# Side chains at an antibody interface with AF_1218

The starting design is an antibody Fv directed at AF_1218, an uncharacterized protein from Archaeoglobus fulgidus.

Target sequence: MNGEVESRLRKYLERDKNGLRRELLRVLLEGKKFTTSEIHDILSRRGYSISPRGVSAMVGLISARLGILKTELGEKNRYYLKSEYADLVRKIVEEFE

Starting design: VH: QVQLQESGPGLVKPSETLSLTCTVSGFPVSNAHWHWVRQAPGKGLEWLGVIYLSGNDTYNTPFTSRLTISVDTSKNQFSLKLSSVTAADTAVYYCARPKVSYFAHWGQGTLVTVSS VL: EIVLTQSPDFQSVTPKEKVTITCRASQSVSKLLHWYQQKPDQSPKLLIKHVSESVSGIPSRFSGSGSGTDFTLTINSLEAEDAATYYCQQLSNSRSTFGQGTKLEIK

Predicted complex (target, then binder):
């Protein structure tokens, strides 16, 4: 059942040249809901060079192509891992470290 | 296999700077985040800080004014400097590498004694 | 800062007994809670990762459970070699913390 998501997630991380994709997934694994602004702040503090628009694009791609995110609607949308994929994401990120 | 080894002076005088190096084998230092943890004699484990792939760092709050962590990619090493030490800084110092959020690899630890 | 509080601080135990050690987090750490064993003059050794996942080379008598803020390490049939200090650990929001430790001694 998770075979397609697993395959897409592995391909996503295989192209992670500077560790940015792994770092974003590690942040999401904390089990919190994040705005893209909060994600941008975290990644910037860790020294990753990415614009706020770049963060929005990455989150959008993960949501649309991997299907692993939920969105909580509000004044600013908040993103978090779907509970049914959290264990898979954790396993795959661990393998790429 | 990934291996970590701490090195540096075992004795440091009060008010001076404690300086340690962790030599990384079997893995590029540029490819991970690196942590320092210490343990005073008879006490628990205390996280000190992390340096990210990018070279930016985050320190445990009590140490923000005294602690510097740095990376030397040419030697495959990362280092710790703790300034203005007192006897309270006497501890075994460990370097460590996480996977996801657990420390998968530890050095064997090195005791640093702060004494006149 | 996420504080991890272990209980008990110290326990004197008999071989073959079941031992439980608890770790309570001041905020949710999801499943990102890990357990280590440390013997005198040694580095900490990972026992259980991600609450309940086994680690290669660790005896099956060690198991973990819990979620969110409340976690338990269980030693199902204690052996003499299990006399050590045990720590829980988390790493979130770029900061790691350890519990204060639980020392087990053999009666």
């Amino acid at each position: 059942m998770n075979g397609e998501v697993e395959s897409r997630l592995r391909k996503y991380l295989e192209r992670d040249k500077n560790g940015l994709r792994r770092e974003l997934l590690r942040v999401l694994l904390e089990g919190k809901k994040f705005t893209t602004s909060e994600i941008h702040d975290i990644l910037s503090r860790r020294g990753y060079s990415i614009s706020p628009r770049g963060v929005s694009a990455m989150v959008g791609l993960i949501s649309a192509r991997l299907g692993i995110l939920k969105t909580e609607l509000g004044e600013k949308n908040r993103y978090y891992l779907k509970s049914e994929y959290a264990d898979l994401v954790r396993k795959i990120v661990e393998e790429f470290e | 296999q990934v291996q970590l080894q701490e090195s540096g002076p075992g004795l440091v005088k009060p008010s001076e700077t404690l300086s340690l190096t962790c030599t990384v084998s079997g893995f590029p230092v540029s490819n991970a985040h690196w942590h320092w943890v210490r343990q005073a004699p008879g006490k628990g484990l205390e996280w000190l800080g992390v340096i990210y792939l990018s070279g930016n760092d985050t320190y445990n709050t009590p140490f923000t004014s005294r602690l510097t962590i740095s990376v030397d990619t040419s030697k495959n090493q990362f280092s710790l400097k703790l300034s203005s030490v007192t006897a309270a800084d006497t501890a075994v110092y460990y370097c460590a590498r996480p996977k996801v959020s657990y420390f998968a690899h530890w050095g064997q630890g090195t005791l640093v004694t702060v004494s006149s | 800062e996420i504080v991890l509080t272990q209980s008990p601080d110290f326990q004197s135990v008999t071989p073959k007994e079941k031992v439980t050690i608890t770790c309570r987090a001041s905020q949710s750490v999801s499943k990102l809670l890990h357990w280590y064993q440390q013997k005198p003059d040694q580095s900490p050794k990972l026992l259980i990762k991600h609450v309940s996942e086994s680690v290669s080379g660790i005896p099956s008598r060690f198991s973990g459970s819990g979620s969110g803020t409340d976690f338990t390490l269980t030693i199902n049939s204690l052996e003499a070699e299990d006399a050590a200090t045990y720590y829980c650990q988390q790493l979130s929001n770029s900061r790691s913390t350890f519990g204060q430790g639980t020392k087990l001694e053999i009666k």

All structures and binding effects here are predicted by computation; none is measured in a laboratory. Numbering runs sequentially along each chain, and binder residues are marked heavy or light.

The design sits mostly against helices. Heavy H33 hydrogen-bonds to target E23 and R26, CDR-H2 lies along target R45 to G47, and CDR-H3 covers target E94 and E97. Light K31, K49 and E53 form salt bridges with target D87, E94 and R90 respectively, while CDR-L3 meets target E30 and R46. Each step is compared with the baseline, the best design so far.

## CDR-H2 and the light-chain loops

What does heavy S54Y+K99R with light E53M do?

It ranks worse, so the start remains the baseline. Heavy Y54 trades a hydrogen bond to the target R46 backbone for one to the N18 backbone, and heavy R99 shifts from target E97 to the E94 backbone. Uncharged light M53 gives up the salt bridge to target R90, a plausible cost that cannot be separated from the others.

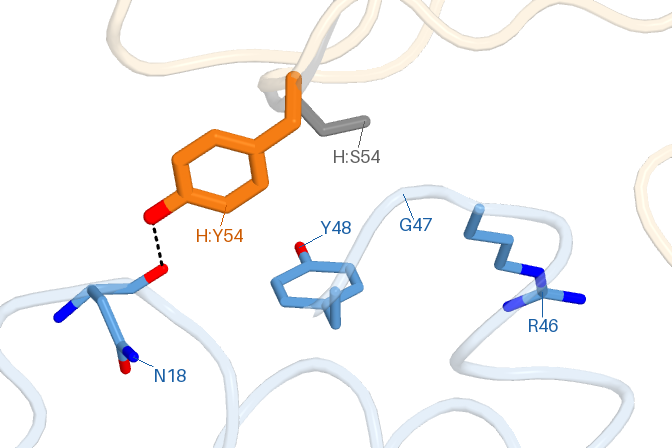
Heavy S54Y is shown with the old side chain in gray, the new in orange, and target N18, R46, G47 and Y48 in blue. In every panel, a dashed line is a polar contact in that particular model; the text follows the consensus of the predictions, so the two can differ.

How does heavy N56A with light S92I+N93D fare?

This is a better predicted binder and becomes the baseline. Light D93 keeps its backbone hydrogen bond to target E30 and adds salt bridges to R45 and R46, a likely benefit of placing an acid beside arginines. Light I92 rests against target E30 as serine did. Heavy A56 loses a hydrogen bond to the target R45 backbone but nestles against R46.

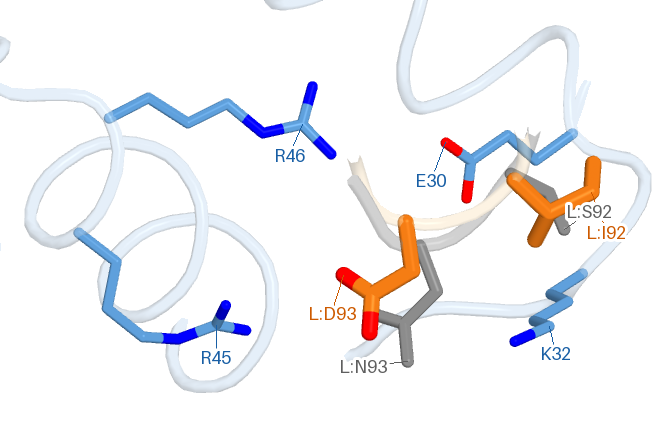
Light N93D and S92I appear with target E30, K32, R45 and R46.

What follows from light S30G+L91N?

The design ranks worse and is set aside. Both original residues only graze the target around E30, and neither replacement holds a contact. Farther away, heavy H33 loses its bond to target R26. Glycine may loosen CDR-L1, but the local contacts explain little.

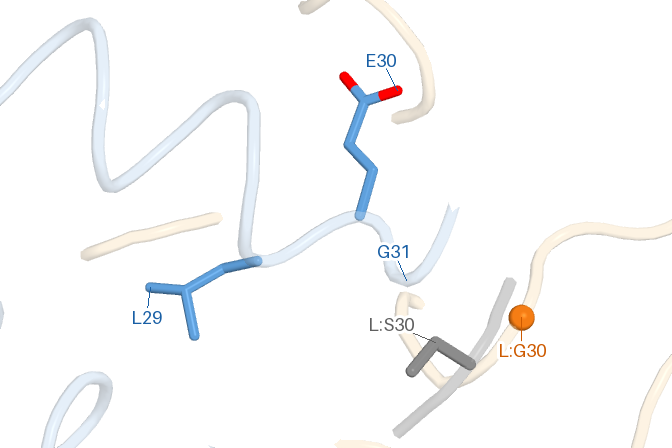
Light S30G is shown near target L29, E30 and G31.

## The heavy-chain loops

Where does heavy V100H with light S94D rank?

Far worse, and the baseline stands. In CDR-H3, heavy H100 keeps valine's packing against target V93 and E94 and adds hydrogen bonds. Light D94 replaces a hydrogen bond to target R46 with salt bridges to R45 and R46. Despite these additions, light K31 loses target D87, and light E53 and D93 approach target acids. The larger ring may force a less favorable fit.

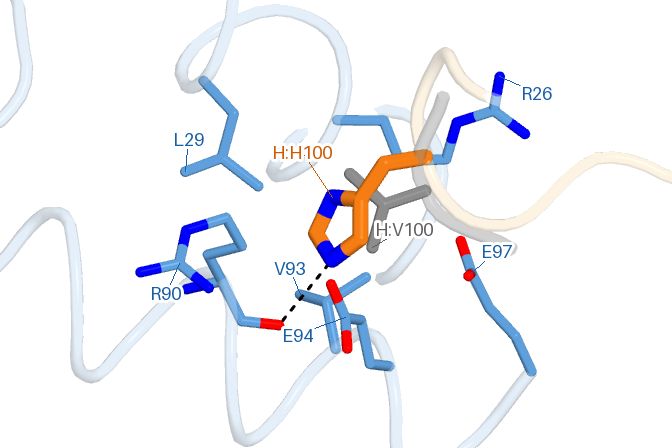
Heavy V100H appears among target R26, L29, R90, V93, E94 and E97.

What is the effect of heavy V29G+S54T?

The pair ranks slightly better and is carried forward. Heavy T54 preserves serine's bond to the target R46 backbone and extends its packing from G47 to Y48, plausibly through the added methyl group. Heavy position 29 has no lasting contact in either form, though nearby heavy N31 gains a hydrogen bond to target Y48.

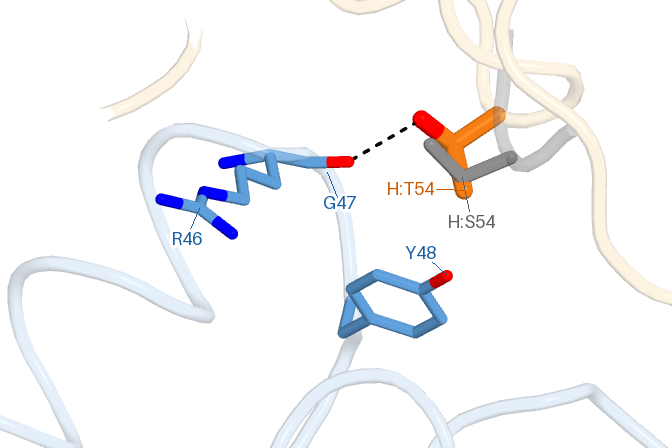
Heavy S54T is shown beside target R46, G47 and Y48.

How does heavy S30R+N31F+K99R compare?

It ranks about the same and is not kept. In CDR-H1, heavy F31 exchanges hydrogen bonds to target G19 and Y48 for broader packing. Heavy R30 reaches target F96 but brings positive charge near R22, while heavy R99 bonds to the target E94 backbone. Gains and costs may cancel.

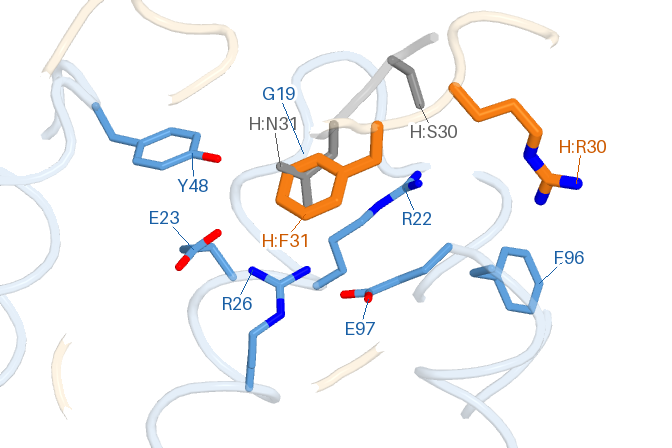
Heavy N31F and S30R appear with target G19, R22, R26, Y48, F96 and E97.

## Around target L29 and E30

What happens with light L32N+S94G?

The ranking is essentially unchanged, and the baseline stays. Light N32 replaces leucine's packing against target E30 with a hydrogen bond to the L29 backbone. Light G94 lacks the hydroxyl that bonded to target R46, and light E53 loses its salt bridge to target R90. The trade appears even.

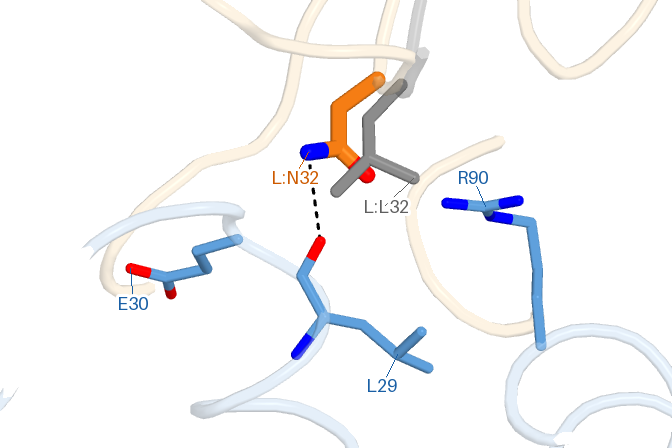
Light L32N is shown with target L29, E30 and R90.

And what about heavy G29V with light L32N+S94G?

This is a slightly better predicted binder, and all three changes enter the baseline. Light N32 again bonds to the target L29 backbone, and light G94 again only brushes target R46. The restored heavy V29 alone distinguishes this step from the previous one. It makes no stable target contact, so its small advantage has no direct explanation.

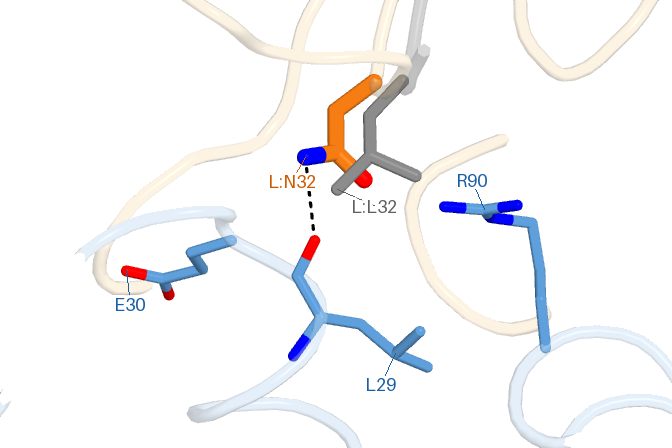
Target L29, E30 and R90 are drawn around light L32N.

## Heavy H33 and the light-chain rim

How does heavy H33Q+A104D with light I92T turn out?

It is a poorer predicted binder and is dropped. Heavy Q33 keeps the hydrogen bond to target E23 but loses the one to R26, while light T92 still lies against target E30. Heavy D104 adds a charge without a target partner and could disturb CDR-H3, so the cause is uncertain.

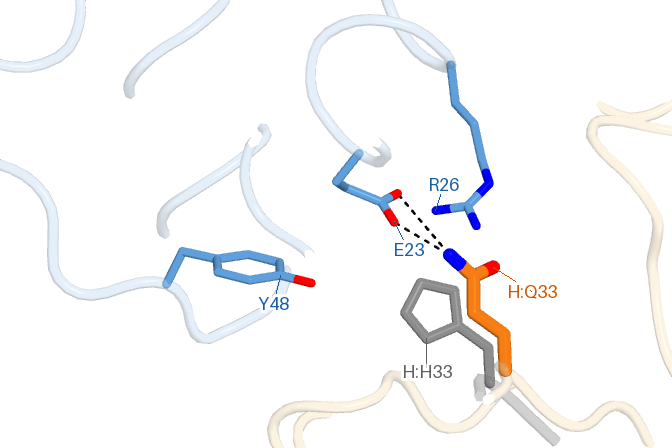
Heavy H33Q appears with target E23, R26 and Y48.

What comes of heavy H33V+Y102H with light S30I?

The design ranks about level with the baseline, which stays. Heavy V33 cannot keep histidine's bonds to target E23 and R26, and heavy H102 loses tyrosine's bond to target E94. Light I30 gains packing against target G31 and K32. Either new contacts compensate, or the lost bonds contribute little.

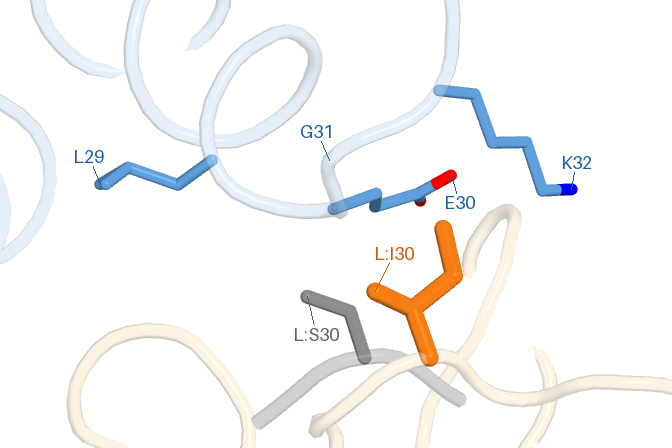
Light S30I is shown along target L29, E30, G31 and K32.

## CDR-L3 and CDR-H3

Where does heavy R97N with light I92K+G94E land?

It ranks about the same and is not adopted. Light E94 forms salt bridges with target R45 and R46 just as light D93 loses them, suggesting that one acid stands in for the other. Light K92 adds packing against target K32, and heavy N97 gives up only a glancing contact with target E97.

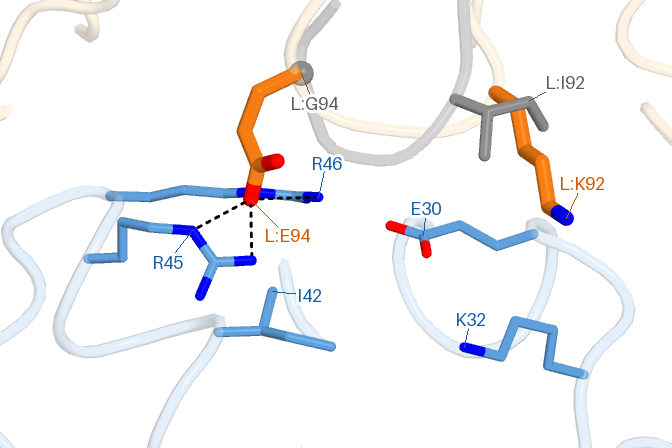
Light G94E and I92K appear with target E30, K32, I42, R45 and R46.

What does heavy K99R with light L91N+I92T do?

Predicted binding hardly moves, so the baseline holds. Heavy R99 retains lysine's charge and its packing against target E94 and E97, adding a bond to the E94 backbone. Light position 91 stays clear of the target, and the smaller light T92 only skims target E30. These changes seem tolerable together, although each also occurs in a step that ranks worse.

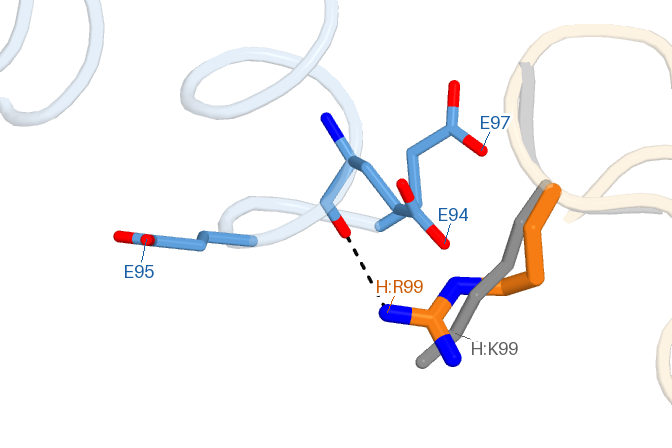
Heavy K99R is shown beside target E94, E95 and E97.

## Around target D87 and R90

How does heavy L53Y with light N32K+H50E fare?

It ranks far worse and is discarded. In the baseline, heavy L53 grazes target N18 and Y48, light N32 bonds to the target L29 backbone, and light H50 rests against target R90. The variant cannot be placed reliably on the target, so there are no new contacts to explain the result.

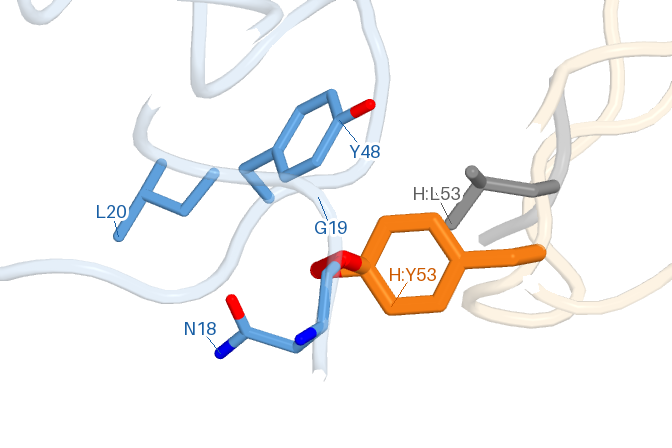
Heavy L53Y appears with target N18, G19, L20 and Y48.

What is the result of heavy H33Y with light K31N?

The result is a poorer predicted binder, which is not kept. Heavy Y33 maintains the bonds to target E23 and R26 and adds packing. Short, neutral light N31 loses lysine's salt bridge to target D87 and most of its contact with R90. Either that loss or the bulkier ring could be responsible.

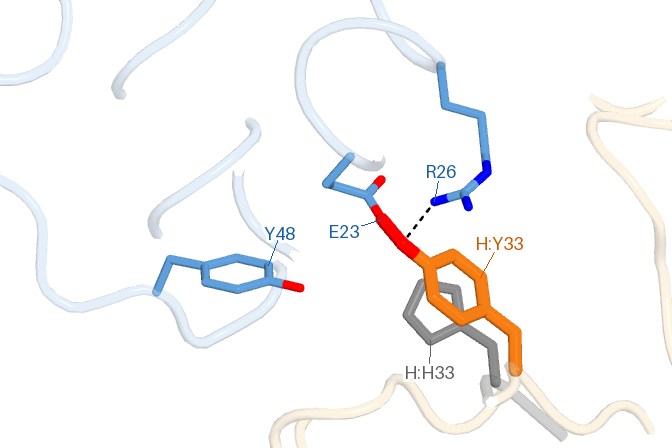
Heavy H33Y is shown with target E23, R26 and Y48.

How does light K31Q+D93N compare?

It ranks about equally, leaving the baseline in place. Light Q31 loses the salt bridge to target D87. Light N93 swaps its salt bridges for a hydrogen bond to target R45, keeping its backbone bond to E30. Neither charge looks essential here, which cautions against crediting earlier outcomes to salt bridges alone.

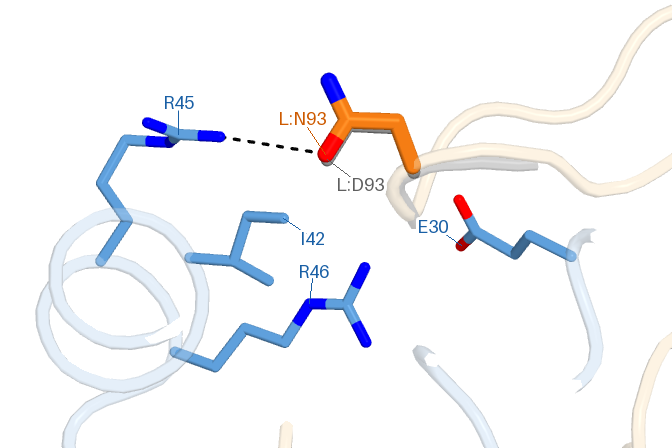
Light D93N appears with target E30, I42, R45 and R46.

What happens with heavy L53P and light S30G+K31A?

This step ranks worse and is set aside. Light A31 cannot pair with target D87, light G30 loses serine's faint contacts, and neighboring light N32 loses its bond to target L29. CDR-L1 may therefore sit less securely. Heavy P53 hardly meets the target, but proline could also distort CDR-H2.

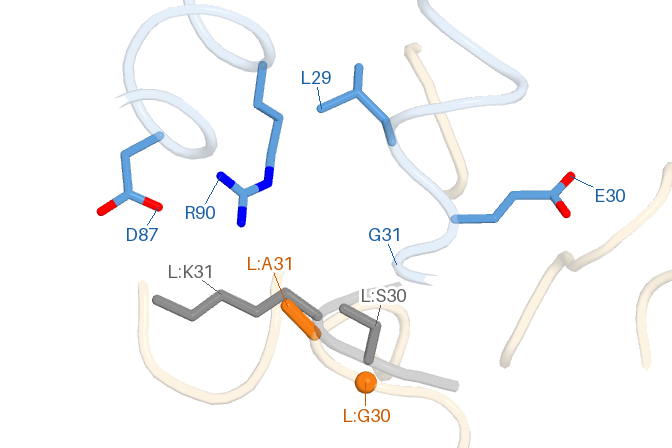
Light K31A and S30G are shown with target L29, E30, G31, D87 and R90.

## Across target E23, R46 and E94

Where does heavy H33N+P98Y with light I92Y rank?

Worse than the baseline, which is retained. Heavy N33 bonds to target E23 but no longer to R26, and heavy Y98 makes only marginal contact. Light Y92 moves from target E30 to K32, while adjacent light D93 loses its salt bridges. The added rings may shift their loops.

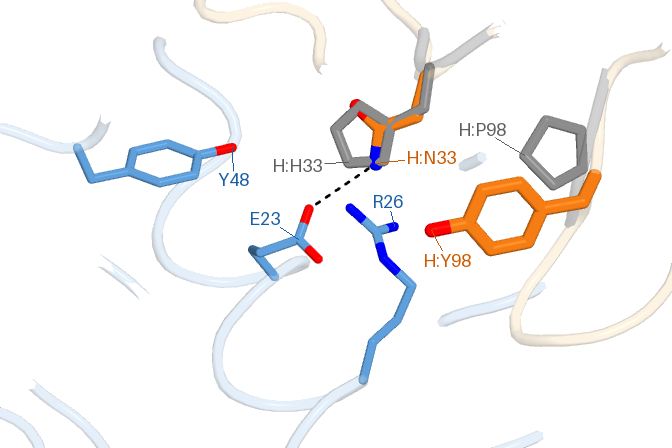
Heavy H33N and P98Y appear with target E23, R26 and Y48.

What follows from heavy A56W with light H50W?

Predicted binding is about the same, and neither change is kept. Heavy W56 extends alanine's contact with target R46 to R45 and G47. Light W50 stays against target R90 and adds a hydrogen bond to E94. Both sites seem to have room, but losses elsewhere, including the bond from heavy H33 to target R26, may offset the gains.

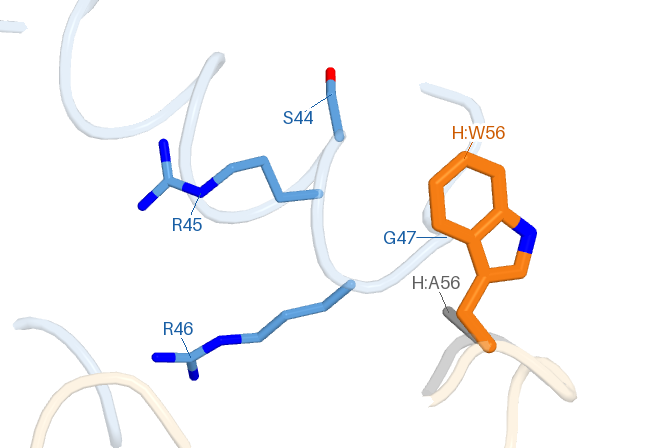
Heavy A56W is shown along target S44, R45, R46 and G47.

How does heavy P98R+K99N+V100W turn out?

It is a far poorer predicted binder and is dropped. Heavy R98 gains a salt bridge to target E23 but approaches the positive R46. Heavy N99 loses lysine's packing against target E94 and E97. Heavy W100 spreads onto target R26, L29, R90 and V93, while heavy H33 and light N32 lose their bonds to target R26 and L29 respectively, which suggests crowding.

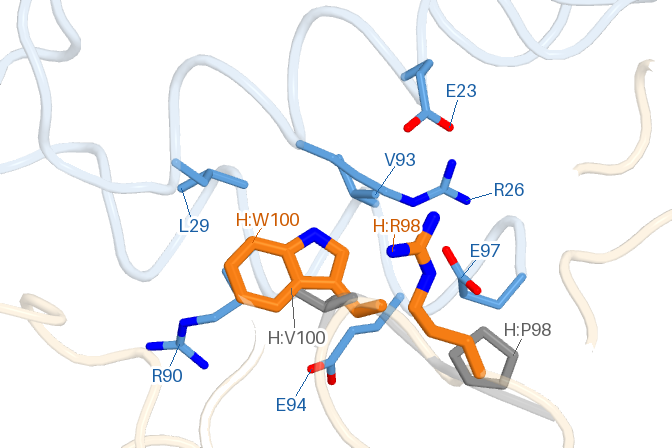
Heavy V100W and P98R appear among target E23, R26, L29, R90, V93, E94 and E97.

## The whole interface

The best design comes from the eighth step and ranks far better than the start, with a confidently predicted interface. It carries heavy S54T+N56A and light L32N+S92I+N93D+S94G.

Its sequence: VH: QVQLQESGPGLVKPSETLSLTCTVSGFPVSNAHWHWVRQAPGKGLEWLGVIYLTGADTYNTPFTSRLTISVDTSKNQFSLKLSSVTAADTAVYYCARPKVSYFAHWGQGTLVTVSS VL: EIVLTQSPDFQSVTPKEKVTITCRASQSVSKNLHWYQQKPDQSPKLLIKHVSESVSGIPSRFSGSGSGTDFTLTINSLEAEDAATYYCQQLIDGRSTFGQGTKLEIK

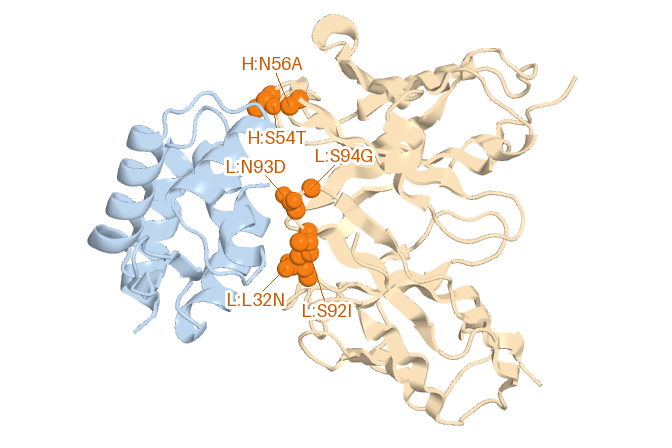
The whole final complex is shown with the target in pale blue, the binder in pale orange, and side chains that differ from the start as orange spheres.

Because the changes come in groups, preferences at single positions are inferences. Around target R45 to Y48, the predictions favor heavy Y52 for packing, a small hydroxyl-bearing residue such as heavy T54, and a CDR-L3 acid such as light D93, though that charge is not indispensable. Heavy position 56 accepts alanine or tryptophan. At target L29 and E30, they favor the amide of light N32 and the nonpolar light I92.

Target E94 and E97 are met by a long basic residue at heavy 99 and compact heavy V100, with heavy Y102 and light K49 also engaging E94. Heavy H33 links target E23 and R26, light K31 pairs with target D87, and a ring at light 50 covers target R90. Heavy H33, heavy Y102 and light K31 are each replaceable in one combination, without gain.

The predictions argue against large rings at heavy 100, glycine at light 30, and heavy L53Y combined with light N32K+H50E. Overall they favor modest side chains that fit alongside their neighbors, since a design can gain contacts and still rank far worse.